Mutating a minibinder against a bacterial PIN domain

The starting design is a 78-residue minibinder that lays two helices against a largely helical face of its target, a bacterial PIN domain-containing protein. All the structures and binding outcomes here come from computer prediction, and none has been measured.

Target sequence: MEQKIIDTNIILRFLTKDDESLYRRAVDIFRKAESGEYRLVVKPIVVAEVAFVLESFYKQKRLQIADALKVFLSQKWLKVEERKVLLSLWGSYEDGQHFVDSYLLATAREQKVGLLTFDKQLSKQI

Starting design: NQKPKGQYTPQERLARRAQARSLYRGFRSFLNRFKRVQLAGIAGASRARRARERARLNASIARLLARFRRRLEDRYGD

The predicted pose of the binder on its target:
Amino acid sequence: MEQKIIDTNIILRFLTKDDESLYRRAVDIFRKAESGEYRLVVKPIVVAEVAFVLESFYKQKRLQIADALKVFLSQKWLKVEERKVLLSLWGSYEDGQHFVDSYLLATAREQKVGLLTFDKQLSKQI
Amino acid sequence: NQKPKGQYTPQERLARRAQARSLYRGFRSFLNRFKRVQLAGIAGASRARRARERARLNASIARLLARFRRRLEDRYGD
Repeated sequence: MEQKIIDTNIILRFLTKDDESLYRRAVDIFRKAESGEYRLVVKPIVVAEVAFVLESFYKQKRLQIADALKVFLSQKWLKVEERKVLLSLWGSYEDGQHFVDSYLLATAREQKVGLLTFDKQLSKQI
Repeated sequence: NQKPKGQYTPQERLARRAQARSLYRGFRSFLNRFKRVQLAGIAGASRARRARERARLNASIARLLARFRRRLEDRYGD
């Protein structure tokens, strides 16, 4: 089965529906992947960009962002790199932690290693 | 609450450009932090693999920044 890396804009058009034509095209792309025509690969940097753009550009609330991305990244027909990390980081994110620090904390927990940081807020979550 | 293009005052245009610059710098900083975390995750890999991944991340970040600049121009442009 052919693998294709999914671009940030496809995810953003699907989640925001800010352009009806591009939304319908995104739905068609996902429908074909769900049917097994190809496998969509989701890279961690794409998830990071989606979260940043939704929060900073679209001004969505963190709870809304976390809920949408948890549902999206849970789809079994997606090949999500680091899926466990990318699903587990949202608690810290919802509590106000920066995305990258939430990702770091989730990574350290998944790898069962300590996290050394000078950031007092992040230290409290270790 | 955006006005149609050309209906912002000079002071409003200055503030909008400053906001766009702030968002761009924030996104660049965010992407560079994410890159550092990704590369730290492969610190035990070969020198060749680390070099390839750094190059891949740099190319991705360059494309993402260029696209984000276009988003900012579309929303905050004069």

On the binder's first helix, F27, F30, F34 and V37 cover a mostly hydrophobic stretch of the target that includes I45, A48, F52, V100 and Y103. Beside them, R33 forms a salt bridge with the target's D101, and Q38 hydrogen bonds to its Y103. On the second helix, L64 and F68 add packing, while R67 and R71 reach the target's D7, N9 and E49.

Each design below changes the best one so far, the incumbent, and is compared with it. Mutations always refer to the binder.

How does binding respond to R33L? Prediction: it is greatly impaired. Arginine rests on the target's V100 and pairs with D101. Leucine keeps some greasy bulk but has no polar group, which may be a poor match beside an aspartate. The model cannot place this design reliably, so its new contacts are unknown.

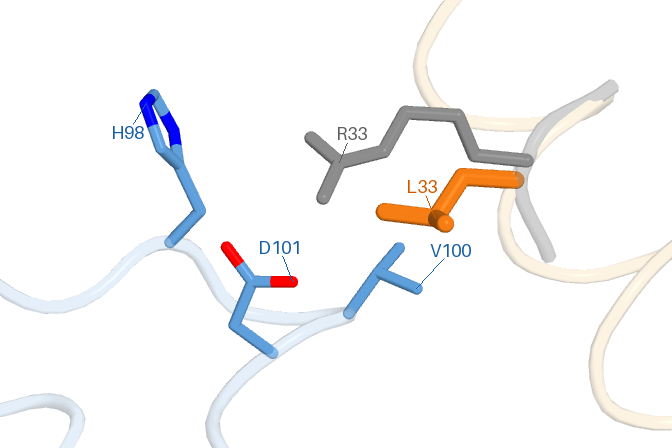
R33L laid onto the earlier design's pose, with the old side chain in gray, the new one in orange and the target's H98, V100 and D101 in blue. Here and below, any dashes link polar atoms that lie close in one sampled model; a bond that most other predictions lack is treated as absent in the text.

Does binding get worse or better with Q38A? Prediction: worse, most likely. Glutamine reaches from the first helix to hydrogen bond with the target's Y103. No trustworthy pose emerges for alanine, but it is plausibly too short to touch that tyrosine in any useful way.

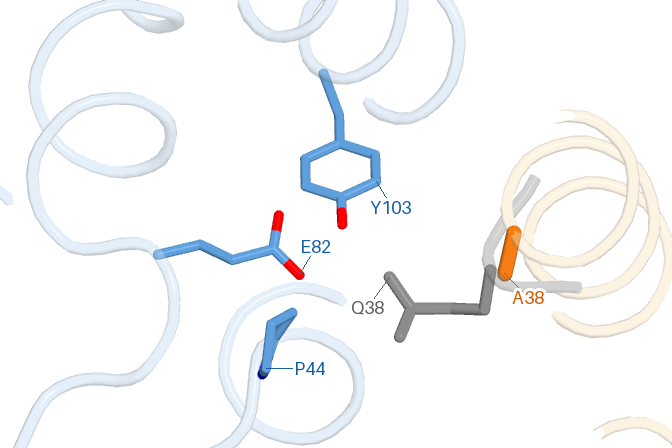
Q38A with the target's P44, E82 and Y103.

Will the target be bound less tightly after V37L? Prediction: yes, less tightly. Valine sits against the target's Y103 and L104. Leucine is also hydrophobic but reaches further, so crowding is a possible cause, although the pose is too uncertain to show it.

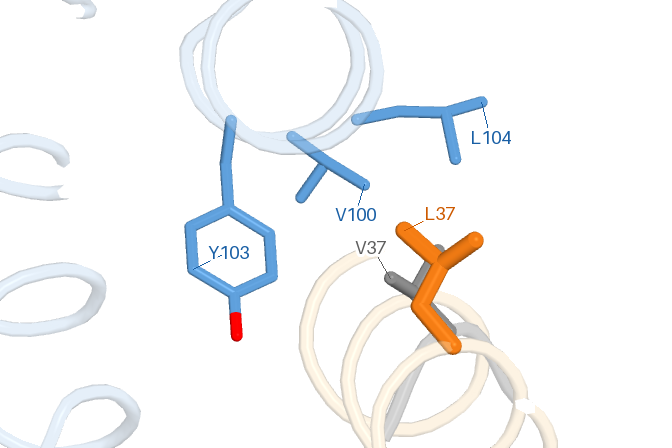
V37L near the target's V100, Y103 and L104.

Verdict on R33I? Prediction: highly detrimental. Like leucine, isoleucine offers only hydrocarbon where arginine meets the target's V100 and D101, and again the binder has no dependable placement. Two differently shaped side chains faring alike suggests that the trouble lies in their shared lack of polarity.

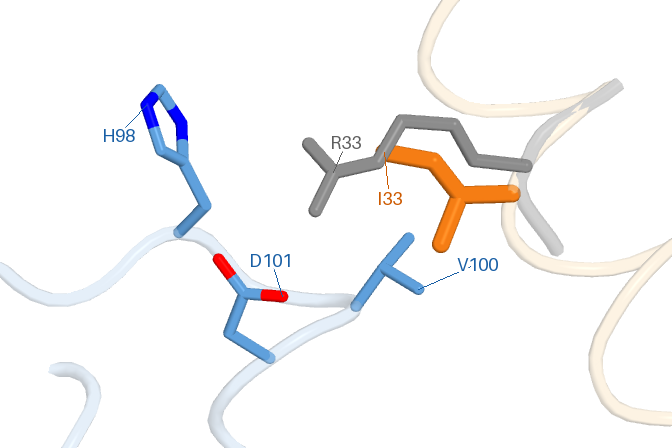
R33I laid onto the earlier design's pose, beside the target's H98, V100 and D101.

Compared with the incumbent, does F34Y improve binding? Prediction: no, binding declines. F34 lies in the middle of the first helix's contact patch, among the target's P44, I45, A48, V100 and Y103. Tyrosine adds a hydroxyl that may find neither room nor a partner in these greasy surroundings. With the pose unresolved, that remains an inference.

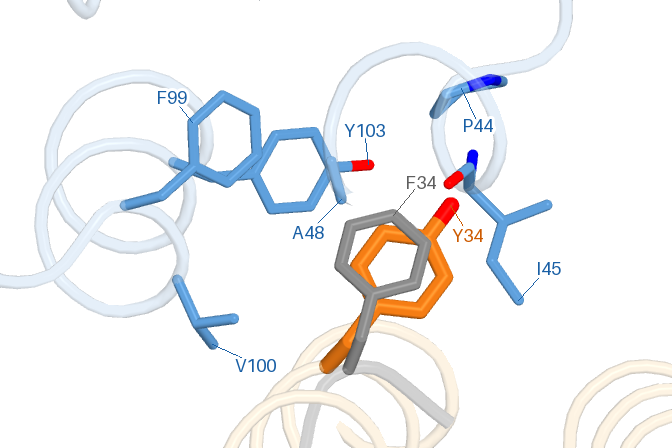
F34Y among the target's P44, I45, A48, F99, V100 and Y103.

Imagine a binder that differs from the incumbent only by F34L. How would its affinity compare? Prediction: lower affinity. Leucine preserves the hydrophobic character but gives up the broad, flat ring. The model settles on no clear pose, though a smaller side chain would probably struggle to span the target's surface from P44 to Y103.

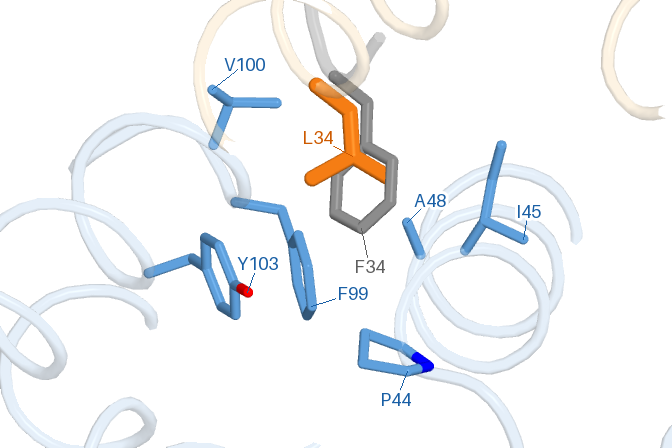
F34L with the target's P44, I45, A48, F99, V100 and Y103.

What is the binding outcome of F30Y? Prediction: greatly improved binding. Tyrosine keeps phenylalanine's packing on the target's A48, F52, F99 and V100, and adds a hydrogen bond to the backbone of A48. Elsewhere, the binder's L72 picks up the target's F57, while F34 loses touch with V100.

A hydroxyl in a hydrophobic site tends to pay its way only when it has a partner. Having one here probably separates this result from the same substitution at position 34. F30Y is carried forward in a new incumbent.

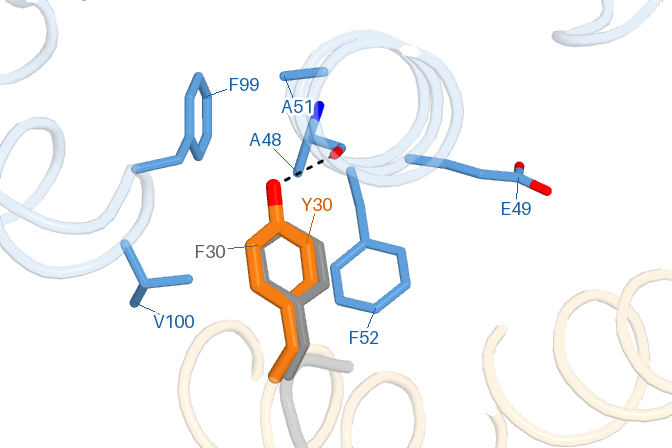
F30Y among the target's A48, E49, A51, F52, F99 and V100.

Is binding worse or better with R71I? Prediction: much worse, most likely. From the second helix, this arginine hydrogen bonds to the target's N9, forms a salt bridge with E49 and lies along F57. Isoleucine can make neither polar interaction, a likely reason for the drop, and the design has no reliable pose.

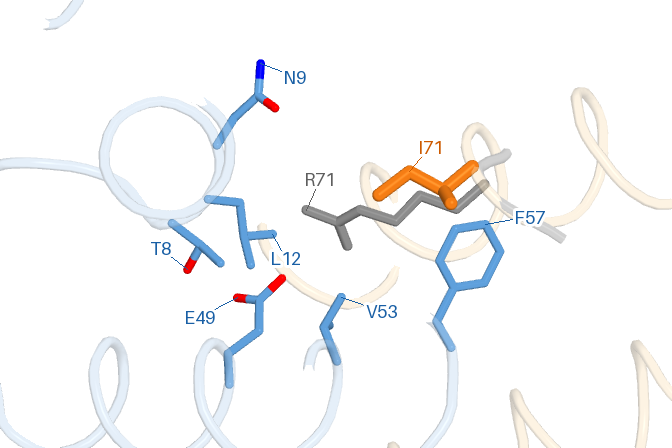
R71I near the target's T8, N9, L12, E49, V53 and F57.

Will R71K loosen the hold on the target? Prediction: yes, it is bound less tightly. Lysine still leans on the target's F57, but the links to N9 and E49 disappear, as does the contact between the binder's F68 and the target's F52. Positive charge alone seems insufficient. Arginine's longer reach and forked tip probably let it serve both polar partners.

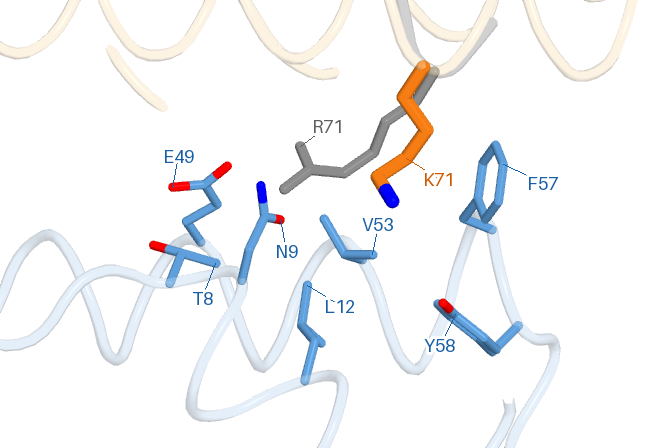
R71K with the target's T8, N9, L12, E49, V53, F57 and Y58.

Verdict on G41Q? Prediction: beneficial. Glycine, further along the first helix, has no lasting contact with the target. Glutamine hydrogen bonds to the target's E82 and Y103 and rests against T107, extending the interface at a polar edge. It also generally favors a helix more than glycine does, which may contribute. The incumbent is now F30Y+G41Q.

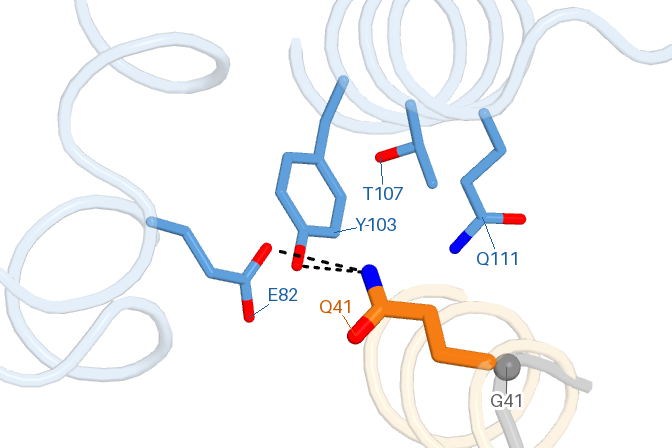
G41Q beside the target's E82, Y103, T107 and Q111.

Does L23I bind better than the incumbent? Prediction: no, binding declines. In the incumbent, this first-helix leucine lies against the target's S56. Isoleucine loses that contact and only grazes F52. The two are the same size, so isoleucine's branching close to the backbone may be what costs it the reach.

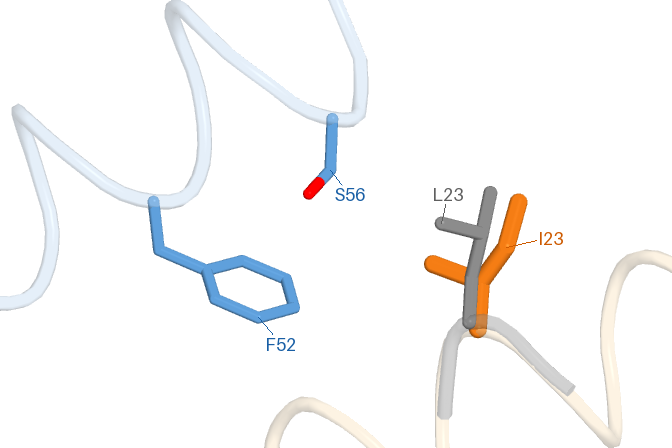
L23I with the target's F52 and S56.

Suppose the only change is F34T. How does affinity compare? Prediction: far lower affinity. The incumbent's ring packs against the target's P44, I45, A48 and Y103. Threonine is small and partly polar, and yields no convincing pose. Together with tyrosine and leucine, it suggests that this site wants both the size and the wholly nonpolar surface of phenylalanine.

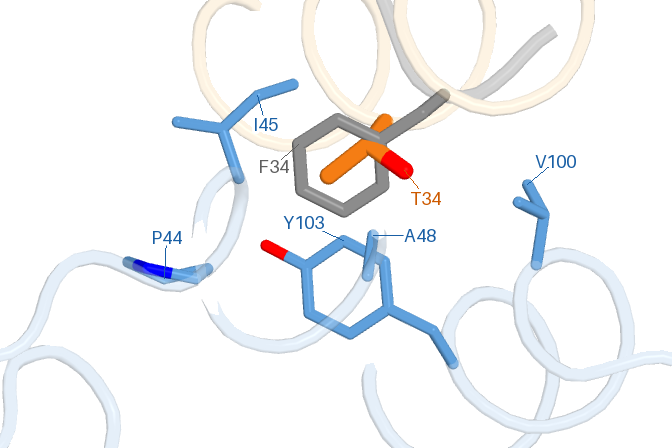
F34T among the target's P44, I45, A48, V100 and Y103.

How does binding respond to L64M? Prediction: it improves. On the second helix, leucine touches the target's I45 and E49, and methionine keeps both while also reaching V46. The binder's F34 gains contact with the target's F99 and V100, and I61 with I45, although F68 parts from F52. A longer, more flexible side chain seems to let both helices settle more snugly. The incumbent becomes F30Y+G41Q+L64M.

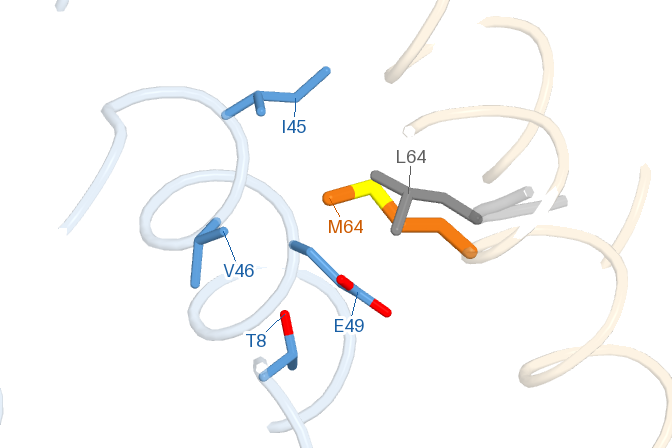
L64M with the target's T8, I45, V46 and E49.

Does binding get worse or better with F27L? Prediction: most likely neither. Leucine packs on the target's E49 and F52 just as phenylalanine does, so the ring looks dispensable. Nearby, the binder's L23 meets the target's S56, and L31 meets I45 and E49. Those gains may offset lost contacts from the binder's Y30, R67 and R75 to the target's V100, N9 and F57 backbone, respectively. The incumbent keeps F27.

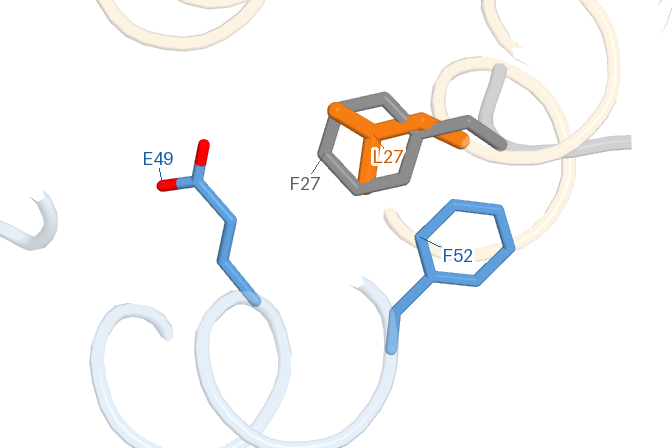
F27L against the target's E49 and F52.

Will the target be bound less tightly after Q38L? Prediction: no, about equally tightly. Glutamine, which in this incumbent hydrogen bonds to the target's E82 and Y103, gives way to a leucine that packs on Y103. The binder's Q41 also packs on that tyrosine, and F68 regains the target's F52, while I61 loses I45. Set beside alanine, this suggests that reaching Y103 matters more than how it is contacted, although the alanine design lacked the three mutations now present. Q38 stays.

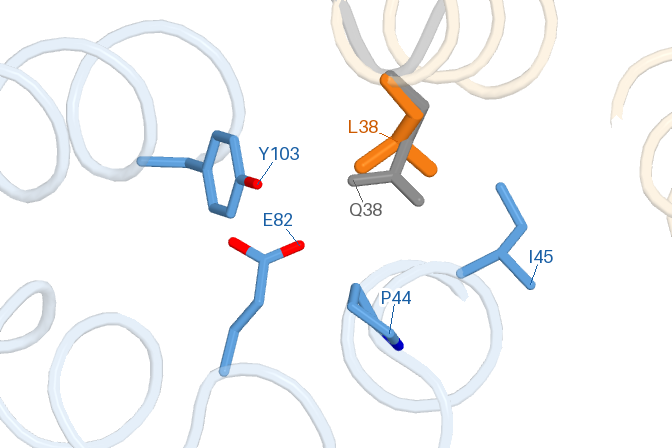
Q38L near the target's P44, I45, E82 and Y103.

Verdict on R56W? Prediction: neutral. This second-helix arginine lies against the target's K43, putting like charges close together. Tryptophan removes that pairing and packs on the target's I5, K43 and I45, while the binder's F68 picks up F52. The contacts look more favorable and do not explain the flat result. The mutation is not kept.

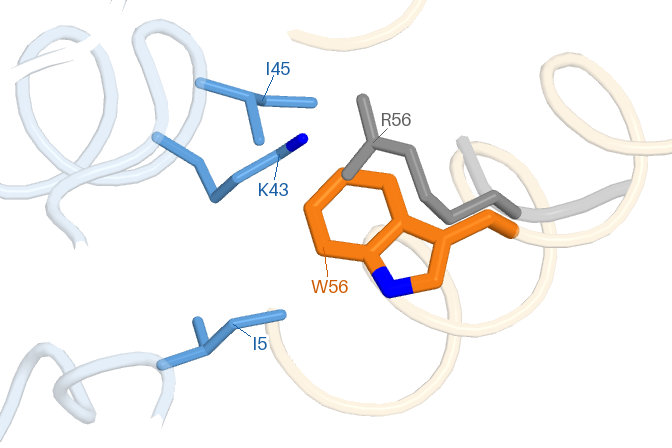
R56W with the target's I5, K43 and I45.

Measured against the incumbent, does R33Y improve binding? Prediction: no, binding is on a par. Tyrosine trades the salt bridge to the target's D101 for a hydrogen bond and packs on H98 as well as V100. The binder's V37 also gains contact with V100. A neutral polar group can apparently stand in for the charge, but the incumbent is unchanged.

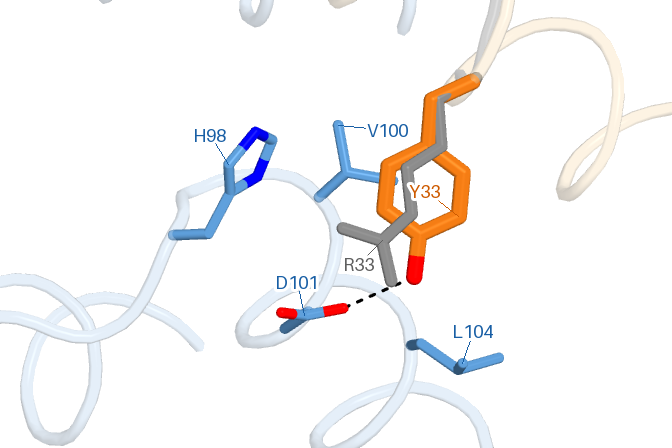
R33Y beside the target's H98, V100, D101 and L104.

Imagine changing the incumbent only by R33E. How would affinity compare? Prediction: comparable, roughly unchanged. Glutamate still rests on the target's V100, but places a negative charge near D101 where there was a salt bridge. That bridge therefore looks unnecessary in this incumbent, which keeps R33. The position may simply prefer a polar tip. However, leucine and isoleucine were tried in the starting design, so the later interface may instead be more forgiving.

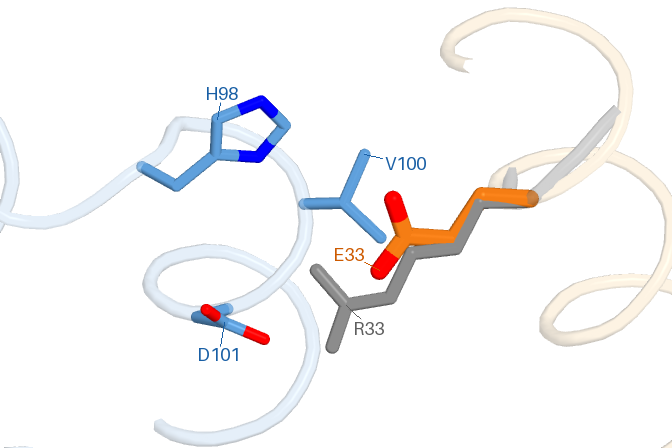
R33E with the target's H98, V100 and D101.

The best design overall is F30Y+G41Q+L64M, which is predicted to bind far better than the start and has a confidently modelled interface.

Final design: NQKPKGQYTPQERLARRAQARSLYRGFRSYLNRFKRVQLAQIAGASRARRARERARLNASIARMLARFRRRLEDRYGD

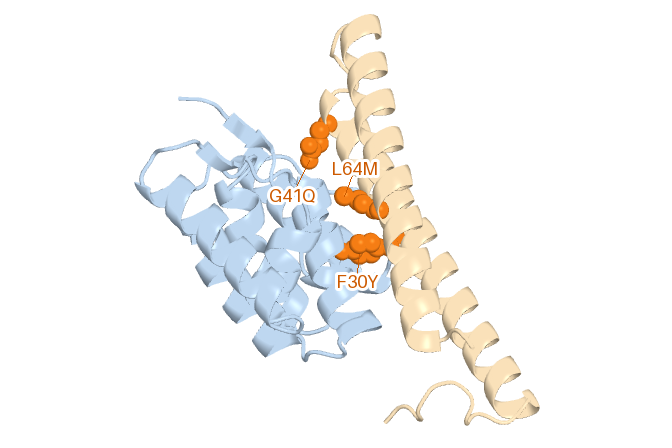
The whole final complex, with the target in pale blue, the binder in pale orange and the side chains that differ from the start as orange spheres.

For this target, the predictions favor a hydrophobic core fitted closely by shape. On the binder's first helix, that means phenylalanine at 34, a compact valine at 37, and tyrosine at 30, where the hydroxyl can reach the backbone of the target's A48. Leucine is preferred to isoleucine at 23. On the second helix, they favor methionine at 64 over the target's I45, V46 and E49.

Around that core, they favor polar side chains long enough to find partners: arginine at 71 toward the target's N9 and E49, and glutamine at 41 toward Y103. There is more freedom at 27, which takes phenylalanine or leucine, at 38, which takes glutamine or leucine, and at 56, which takes arginine or tryptophan. Position 33 accepts arginine, tyrosine or glutamate in the final design.

The changes predicted to weaken binding, and so to avoid, are shrinking F34 or giving it a hydroxyl, lengthening V37, trimming Q38 to alanine, replacing R71 even with lysine and, at least in the starting design, putting a purely aliphatic side chain at 33.